# Refining a nanobody against a 4Fe-4S ferredoxin

A cysteine in an exposed loop is the landmark of this binding site. It lies between a short hydrophobic helix and a strand bearing arginine and lysine, on a 4Fe-4S ferredoxin from the TACK group of archaea. The binder was a 120-residue nanobody, and each variant was made from the current lead and compared with it. All structures and binding effects described here were computed, and none was measured.

Target sequence, which may be one domain of the protein: MIASGKALLTQRIKVSRGEIHIIDERCKQCRLCIELCPKEVLQESEKVNEKGYHLPEVIEKPEEGKICVACGICEIACPEYAIWVKEKKKNHQNGEINGKSSSNR

Starting nanobody: QVQLQESGGGLVQAGGSLRLSCAASGSTSGILYMDWDRQAPGKQRELVATILYNGLTRYADSVKGRFTISRDNAKNTVYLQMNSLKPEDTAVYYCNARQLEPDGSNYSYWGQGTQVTVSS

Predicted complex (target, then binder):
Amino acid sequence: MIASGKALLTQRIKVSRGEIHIIDERCKQCRLCIELCPKEVLQESEKVNEKGYHLPEVIEKPEEGKICVACGICEIACPEYAIWVKEKKKNHQNGEINGKSSSNR
Amino acid sequence: QVQLQESGGGLVQAGGSLRLSCAASGSTSGILYMDWDRQAPGKQRELVATILYNGLTRYADSVKGRFTISRDNAKNTVYLQMNSLKPEDTAVYYCNARQLEPDGSNYSYWGQGTQVTVSS
């Protein structure tokens, strides 16, 4: 957790890369995740769930800088809780974070 | 860098109201969303409310209809209006911001927290 015996006025935690996970049956094609992704790694796909809604799909283009950075906005925006983001940690985070970045949604 | 300063906490009787403020300063462009989280002693920190850069808001079920998150862009300040307070709302309330920088880096910033105590 954020710990401070002394006051830390603001704590900064770098977040690096993320995996986007979609729970197909919950999606109702509102497109908010697609429209709000600042890295533009989501688009509407040809796949449909059982209710006939088109699912989002992840398309990364690293050469254009279009990679998921685990910002979490798609997860927050989804009214159906059909999309969430898992942080991919390979960074040289010193031992200060107990096994995971402390920033969460 | 972004600095966050919470204020507005205090002691209030059940049924009362408080308004929390979180002022953001520094290099604030690229903020994607800002949250209020809370943590009671011995409990896990939980999300209370979020406001996205496009104005969309989200609330925890436990506060829906009682709390309202809002933003004053001119002051770079987010507010949490807390009405109909209950003793179980007693916690330290933290402001959080997620920022995306032009180089693709993104960062989460946390304030120091402000104590809210609701007496029965």

Numbering runs sequentially along each chain rather than following an antibody scheme. Mutations always refer to the nanobody, and target residues are identified as such.

## 1. Y33L

The CDR1 mutation Y33L reduced predicted binding. The tyrosine had donated a hydrogen bond to the backbone of target C71 and rested against target C71, I73 and I76. Leucine, shorter and without a polar group, hardly reached them. The nanobody's R98 also lost its bond to the backbone of target A70. Hydrophobicity alone seemed insufficient here, and the starting design remained the lead.

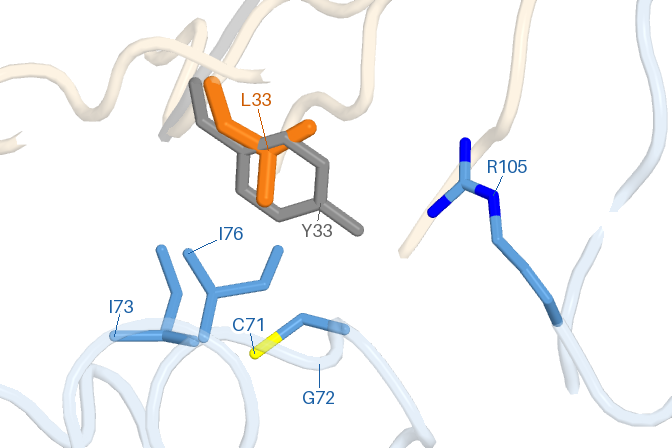
Y33L beside target C71, G72, I73, I76 and R105, with the old side chain in gray, the new one in orange and target residues in blue. Only one of the repeated predictions is pictured each time, with dashes for its possible hydrogen bonds; only those that persist from model to model count as bonds in the text.

## 2. L32F

L32F, also in CDR1, was far inferior by the score. Leucine had fitted against target P38 and C71, whereas the phenylalanine variant could not be placed on the target with confidence. A rigid ring may be too bulky for this spot, but without a reliable structure that remained a guess. Leucine was kept.

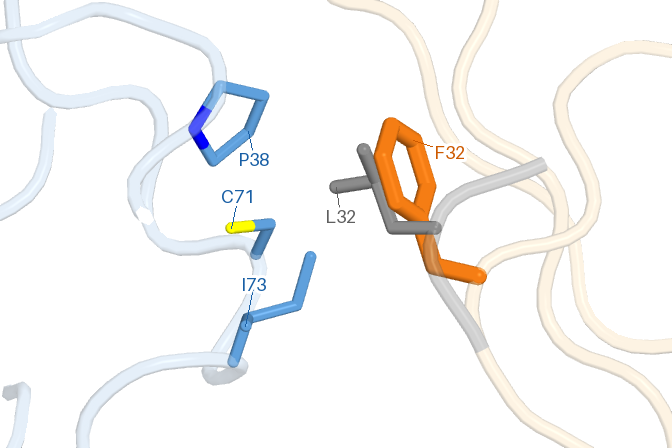
L32F with target P38, C71 and I73.

## 3. Y33R

With Y33R in CDR1, predicted binding was essentially unchanged. Arginine preserved the hydrogen bond to the backbone of target C71 and extended its bonding to target G72, as suits a long side chain tipped with donors. Of the tyrosine's packing, only that on target I76 survived, and the nanobody's D35 lost its salt bridge to target R105. Gains and losses apparently cancelled, and the lead stayed as it was.

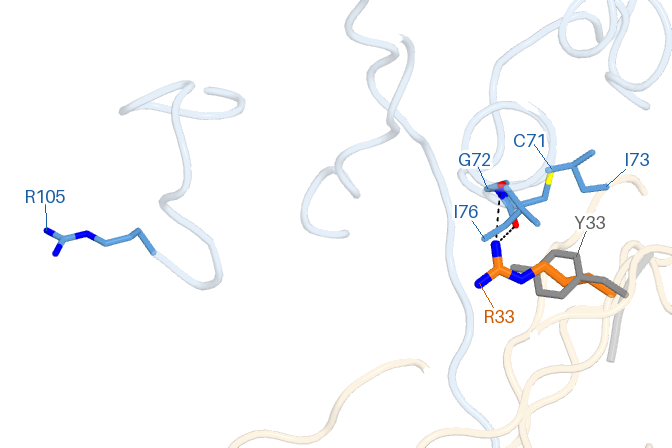
Y33R with target C71, G72, I73, I76 and R105.

## 4. L52V

Shortening a CDR2 side chain with L52V left the score about level. Leucine had lain across target I73, I76 and A77 on the hydrophobic helix, while valine reached only I73. The nanobody's R58 picked up contact with target Y81, perhaps compensating. Full coverage of the helix from position 52 appeared dispensable, but the mutation offered no advantage and was not adopted.

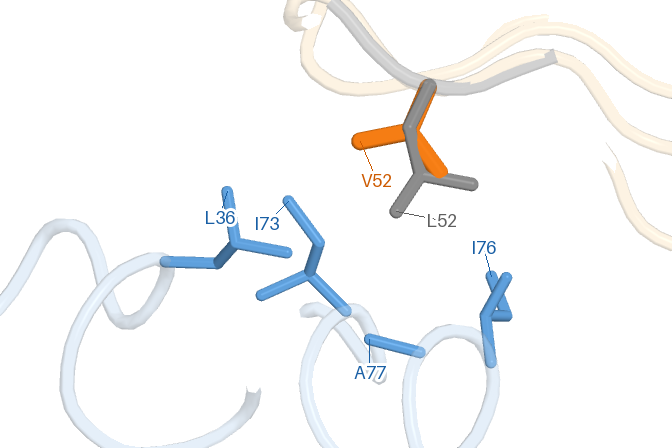
L52V with target L36, I73, I76 and A77.

## 5. R58F

Predicted binding fell sharply with R58F in CDR2. Arginine had hydrogen-bonded to the backbone of target I76, near the helix end, where carbonyl groups tend to be free to accept a donor. Phenylalanine could only lean on target I76 and A77, and the nanobody's L52 lost contact with those same residues. The ring probably gave up a useful polar anchor merely to take over its neighbor's packing. Arginine stayed.

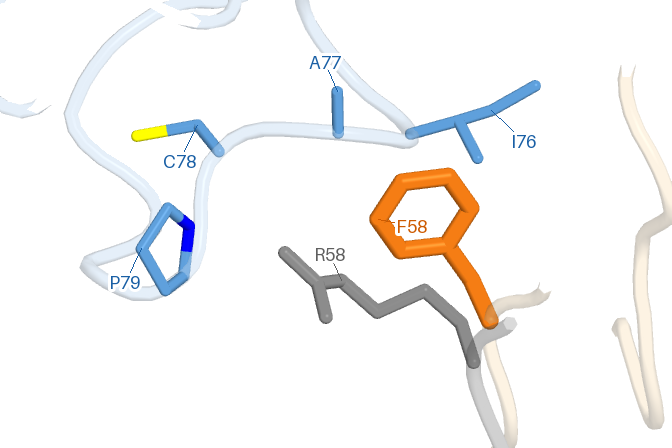
R58F with target I76, A77, C78 and P79.

## 6. G104T

G104T, in CDR3, made no appreciable difference to predicted binding. Glycine had only grazed target K39 and V69, and threonine did no more. The salt bridge between the nanobody's E101 and target R12 disappeared without an evident penalty. The position seemed to have room for a small side chain but little use for this one, so glycine was retained.

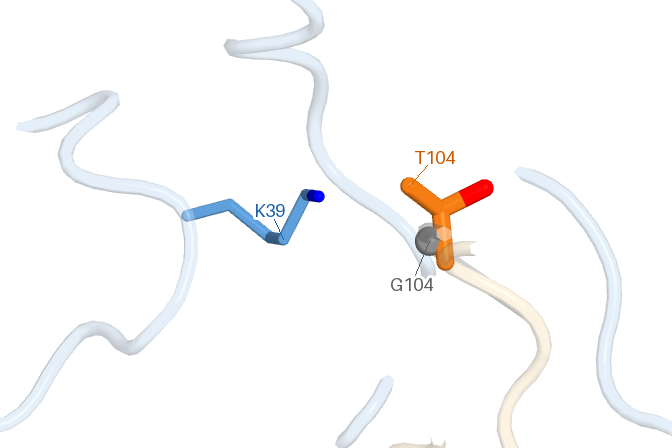
G104T with target K39.

## 7. Y107W

The CDR3 variant Y107W scored about the same as the current lead. Tyrosine had hydrogen-bonded to target R12 and lain against target R12 and K14, whose long side chains pair well with aromatic rings. Tryptophan kept that packing and added target I13, but lost the hydrogen bond, along with the salt bridge from the nanobody's E101. Either ring seemed adequate, and the lead did not change.

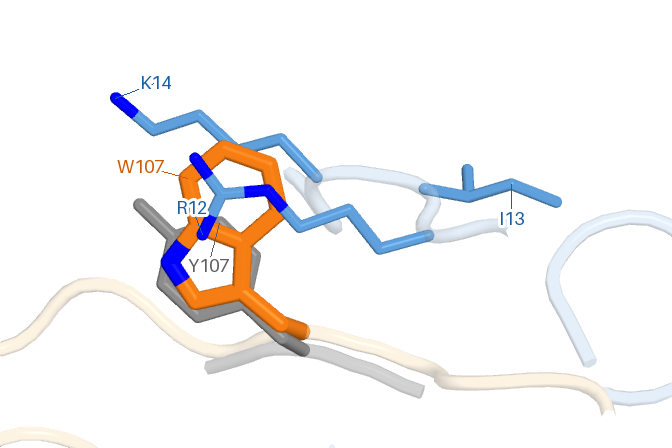
Y107W with target R12, I13 and K14.

## 8. L32I

L32I in CDR1 was inferior by the score. Isoleucine still met target C71, but exchanged leucine's contact with target P38 for one with target I73. Farther away, the nanobody's Q1 and Y107 loosened their hold on target R12. Because isoleucine matches leucine in size, this result and that of L32F suggested a preference for leucine's particular shape. The mutation was discarded.

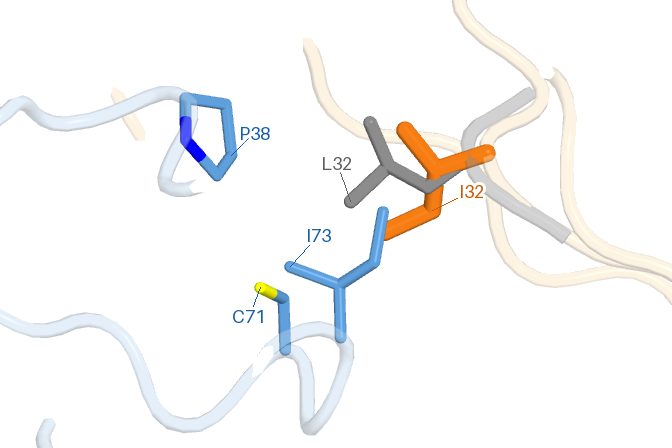
L32I with target P38, C71 and I73.

## 9. N106V

Introducing N106V into CDR3 reduced predicted binding. Asparagine had paired its main chain with target V15, used its amide to bond to the backbone of target V15 and V69, and packed on target V69 and C71. Valine preserved the main-chain pairing and touched both target valines, but could form no side-chain hydrogen bonds. Despite the hydrophobic neighbors, the target's backbone here evidently favored a polar partner, and asparagine remained.

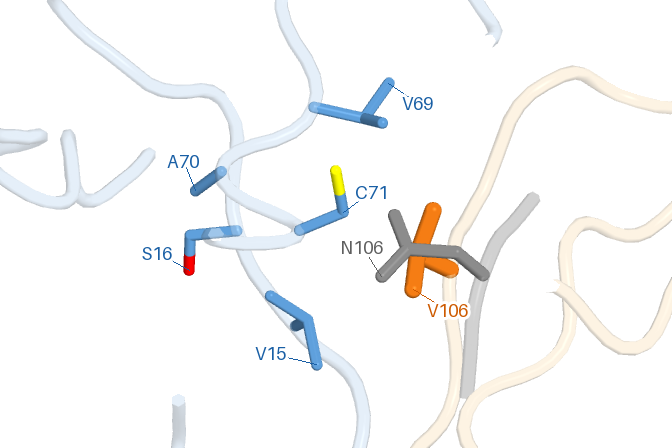
N106V with target V15, S16, V69, A70 and C71.

## 10. S105Y

S105Y, in CDR3, improved predicted binding. Serine had scarcely reached target K14, whereas tyrosine packed against it. An aromatic face can cover a lysine's hydrocarbon stem while leaving its charge exposed to water, which plausibly explained the gain. The nanobody's Q1 lost its contact with target R12, and Y107 its hydrogen bond there, yet the variant became the current lead.

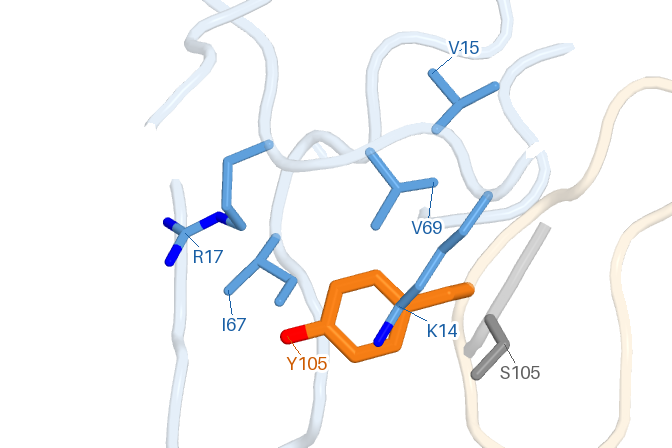
S105Y with target K14, V15, R17, I67 and V69.

## 11. Y53F

The CDR2 mutation Y53F was superior by the score. Both rings packed on target L36 and I73, and removing the hydroxyl may have suited that nonpolar patch. Elsewhere, the nanobody's L4 gained contact with target T10 and its L32 with target I73, while its L52 drew away from target I73 and A77. These mixed changes did not single out a cause. The current lead now carried S105Y+Y53F.

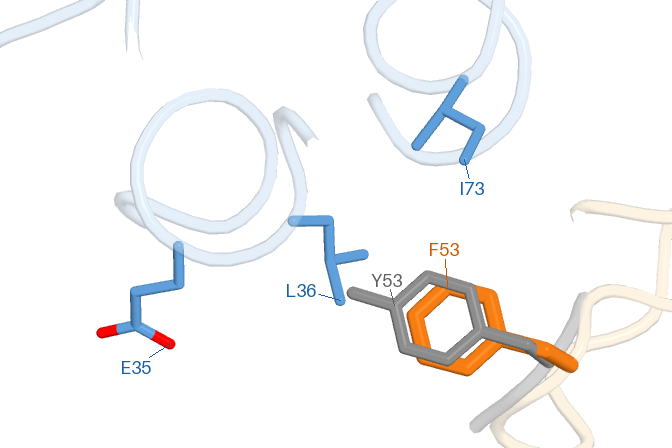
Y53F with target E35, L36 and I73.

## 12. S108A

Predicted binding was reduced by S108A in CDR3. Serine and alanine made the same main-chain pairing with target I13, and the only loss was a distant hydrogen bond from the nanobody's Q112 to the backbone of target L9. The local contacts did not explain the decline, and serine was kept.

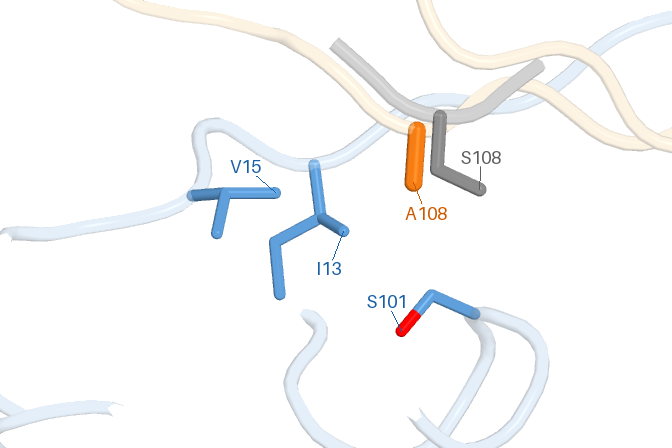
S108A with target I13, V15 and S101.

## 13. Y105N

Y105N, in CDR3, proved far inferior by the score. In the current lead, the tyrosine spread over target K14, R17 and V69, while asparagine reached only K14. New contacts from the nanobody's L100 and N106 did not make up the difference. Since serine had also been inferior to tyrosine, a broad ring probably served this position better than a small polar group. Tyrosine stayed.

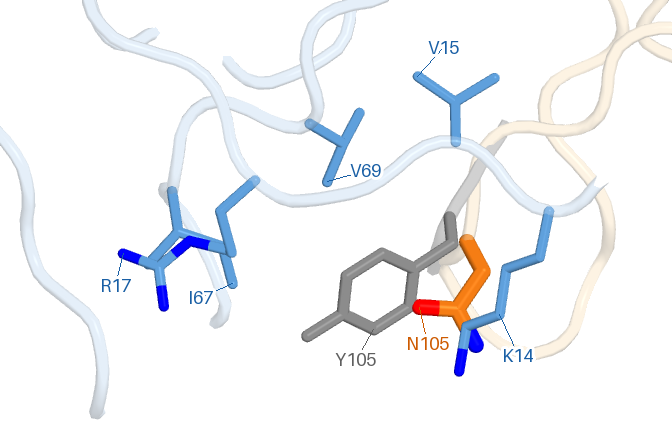
Y105N with target K14, V15, R17, I67 and V69.

## 14. L52I

L52I in CDR2 left predicted binding much as it was. Leucine in this lead touched only target I76, and isoleucine added target I73. The nanobody's L56 gained contact with target A77, while its R58 lost a hydrogen bond to target Y81. As with valine, one aliphatic side chain seemed about as suitable as another, and the mutation was not carried forward.

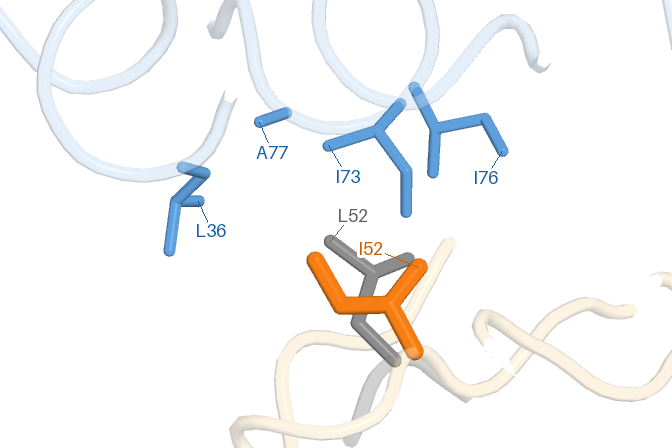
L52I with target L36, I73, I76 and A77.

## 15. Y33R

Y33R in CDR1, now made on the S105Y+Y53F background, improved predicted binding. Arginine again bonded to the backbone of target C71 and G72, where tyrosine had bonded only to C71. This time it also retained the packing on both target I73 and I76. The nanobody's L52, L56 and Y105 gained contacts, though its R98 and R58 lost some.

Adding polar bonding without surrendering that packing may explain why a previously neutral mutation now helped. The variant became the current lead.

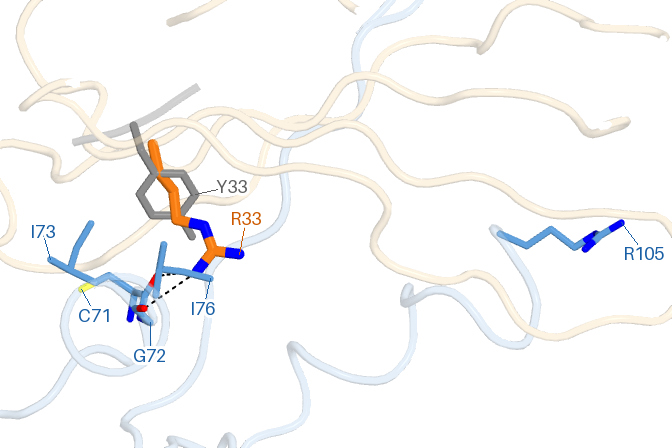
Y33R with target C71, G72, I73, I76 and R105.

## 16. S108V

With S108V in CDR3, the score hardly moved. Valine kept serine's main-chain pairing with target I13 and added packing on target V15, while the nanobody's R98 lost its bond to the backbone of target C71. The serine hydroxyl was apparently not essential. Valine's preference for strand conformations might explain why it was tolerated when alanine was not. The lead kept serine.

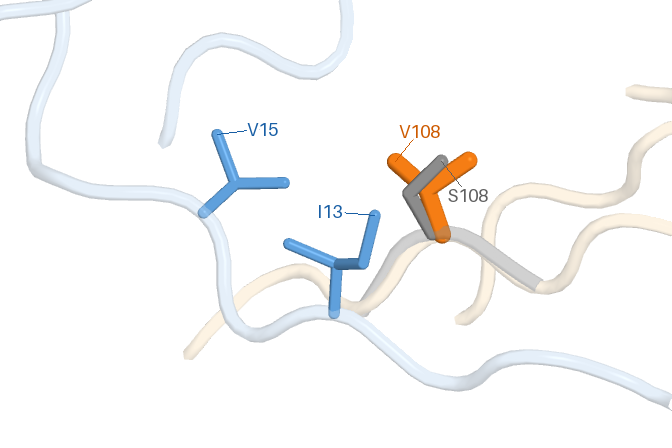
S108V with target I13 and V15.

## 17. L52Y

L52Y in CDR2 greatly reduced predicted binding. Leucine had covered target I73, I76 and A77. Tyrosine kept only I76 and hydrogen-bonded to target E75, and the whole nanobody shifted on the target. Its L32 left target P38, and its R33 lost both the bond to target C71 and the packing on target I76. A position that accepted valine and isoleucine probably lacked room for this ring, so leucine remained.

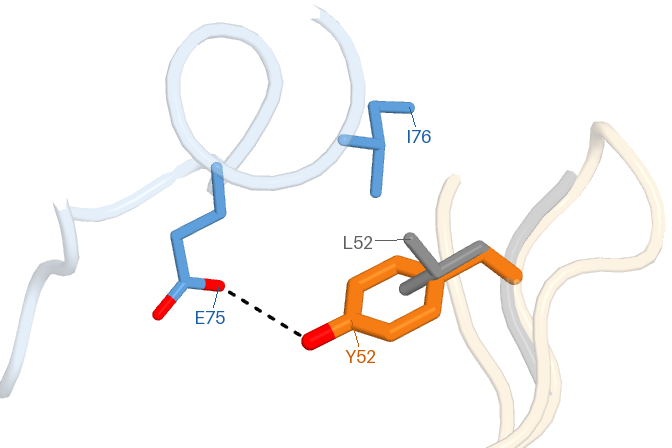
L52Y with target E75 and I76, the old binder overlaid on the new pose.

## The resulting design

The best design was Y33R+Y53F+S105Y. It was far superior to the starting nanobody by the score, and its interface was predicted with confidence.

Final sequence: QVQLQESGGGLVQAGGSLRLSCAASGSTSGILRMDWDRQAPGKQRELVATILFNGLTRYADSVKGRFTISRDNAKNTVYLQMNSLKPEDTAVYYCNARQLEPDGYNYSYWGQGTQVTVSS

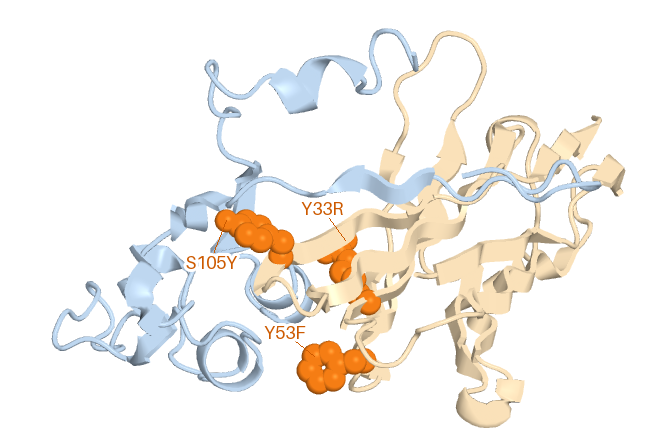
The whole final complex, with the target in pale blue, the nanobody in pale orange and the side chains that differ from the start as orange spheres.

## What this target wants from a binder

Around target C71, the predictions favored hydrogen-bond donors able to reach the backbone. Arginine at nanobody position 33 served target C71 and G72, with its advantage over tyrosine appearing only alongside the other retained mutations. Asparagine at 106 engaged target V69 and A70, and arginine at 58 anchored the nearby helix at target E75. Nonpolar replacements at each of these positions reduced predicted binding.

On the hydrophobic surface formed by target L36, P38, I73, I76 and A77, the predictions favored a close fit: leucine at nanobody position 32, a modest aliphatic side chain at 52 and phenylalanine at 53. Aromatic bulk at 32 or 52 brought large predicted losses, and even isoleucine was inferior at 32.

Along the target strand, the modelled interface rested on main-chain pairing from nanobody positions 106, 108 and 110, with aromatic rings at 105 and 107 covering target K14 and R12. The predictions favored serine or valine over alanine at 108, accepted tyrosine or tryptophan at 107, and clearly preferred tyrosine to a small polar side chain at 105.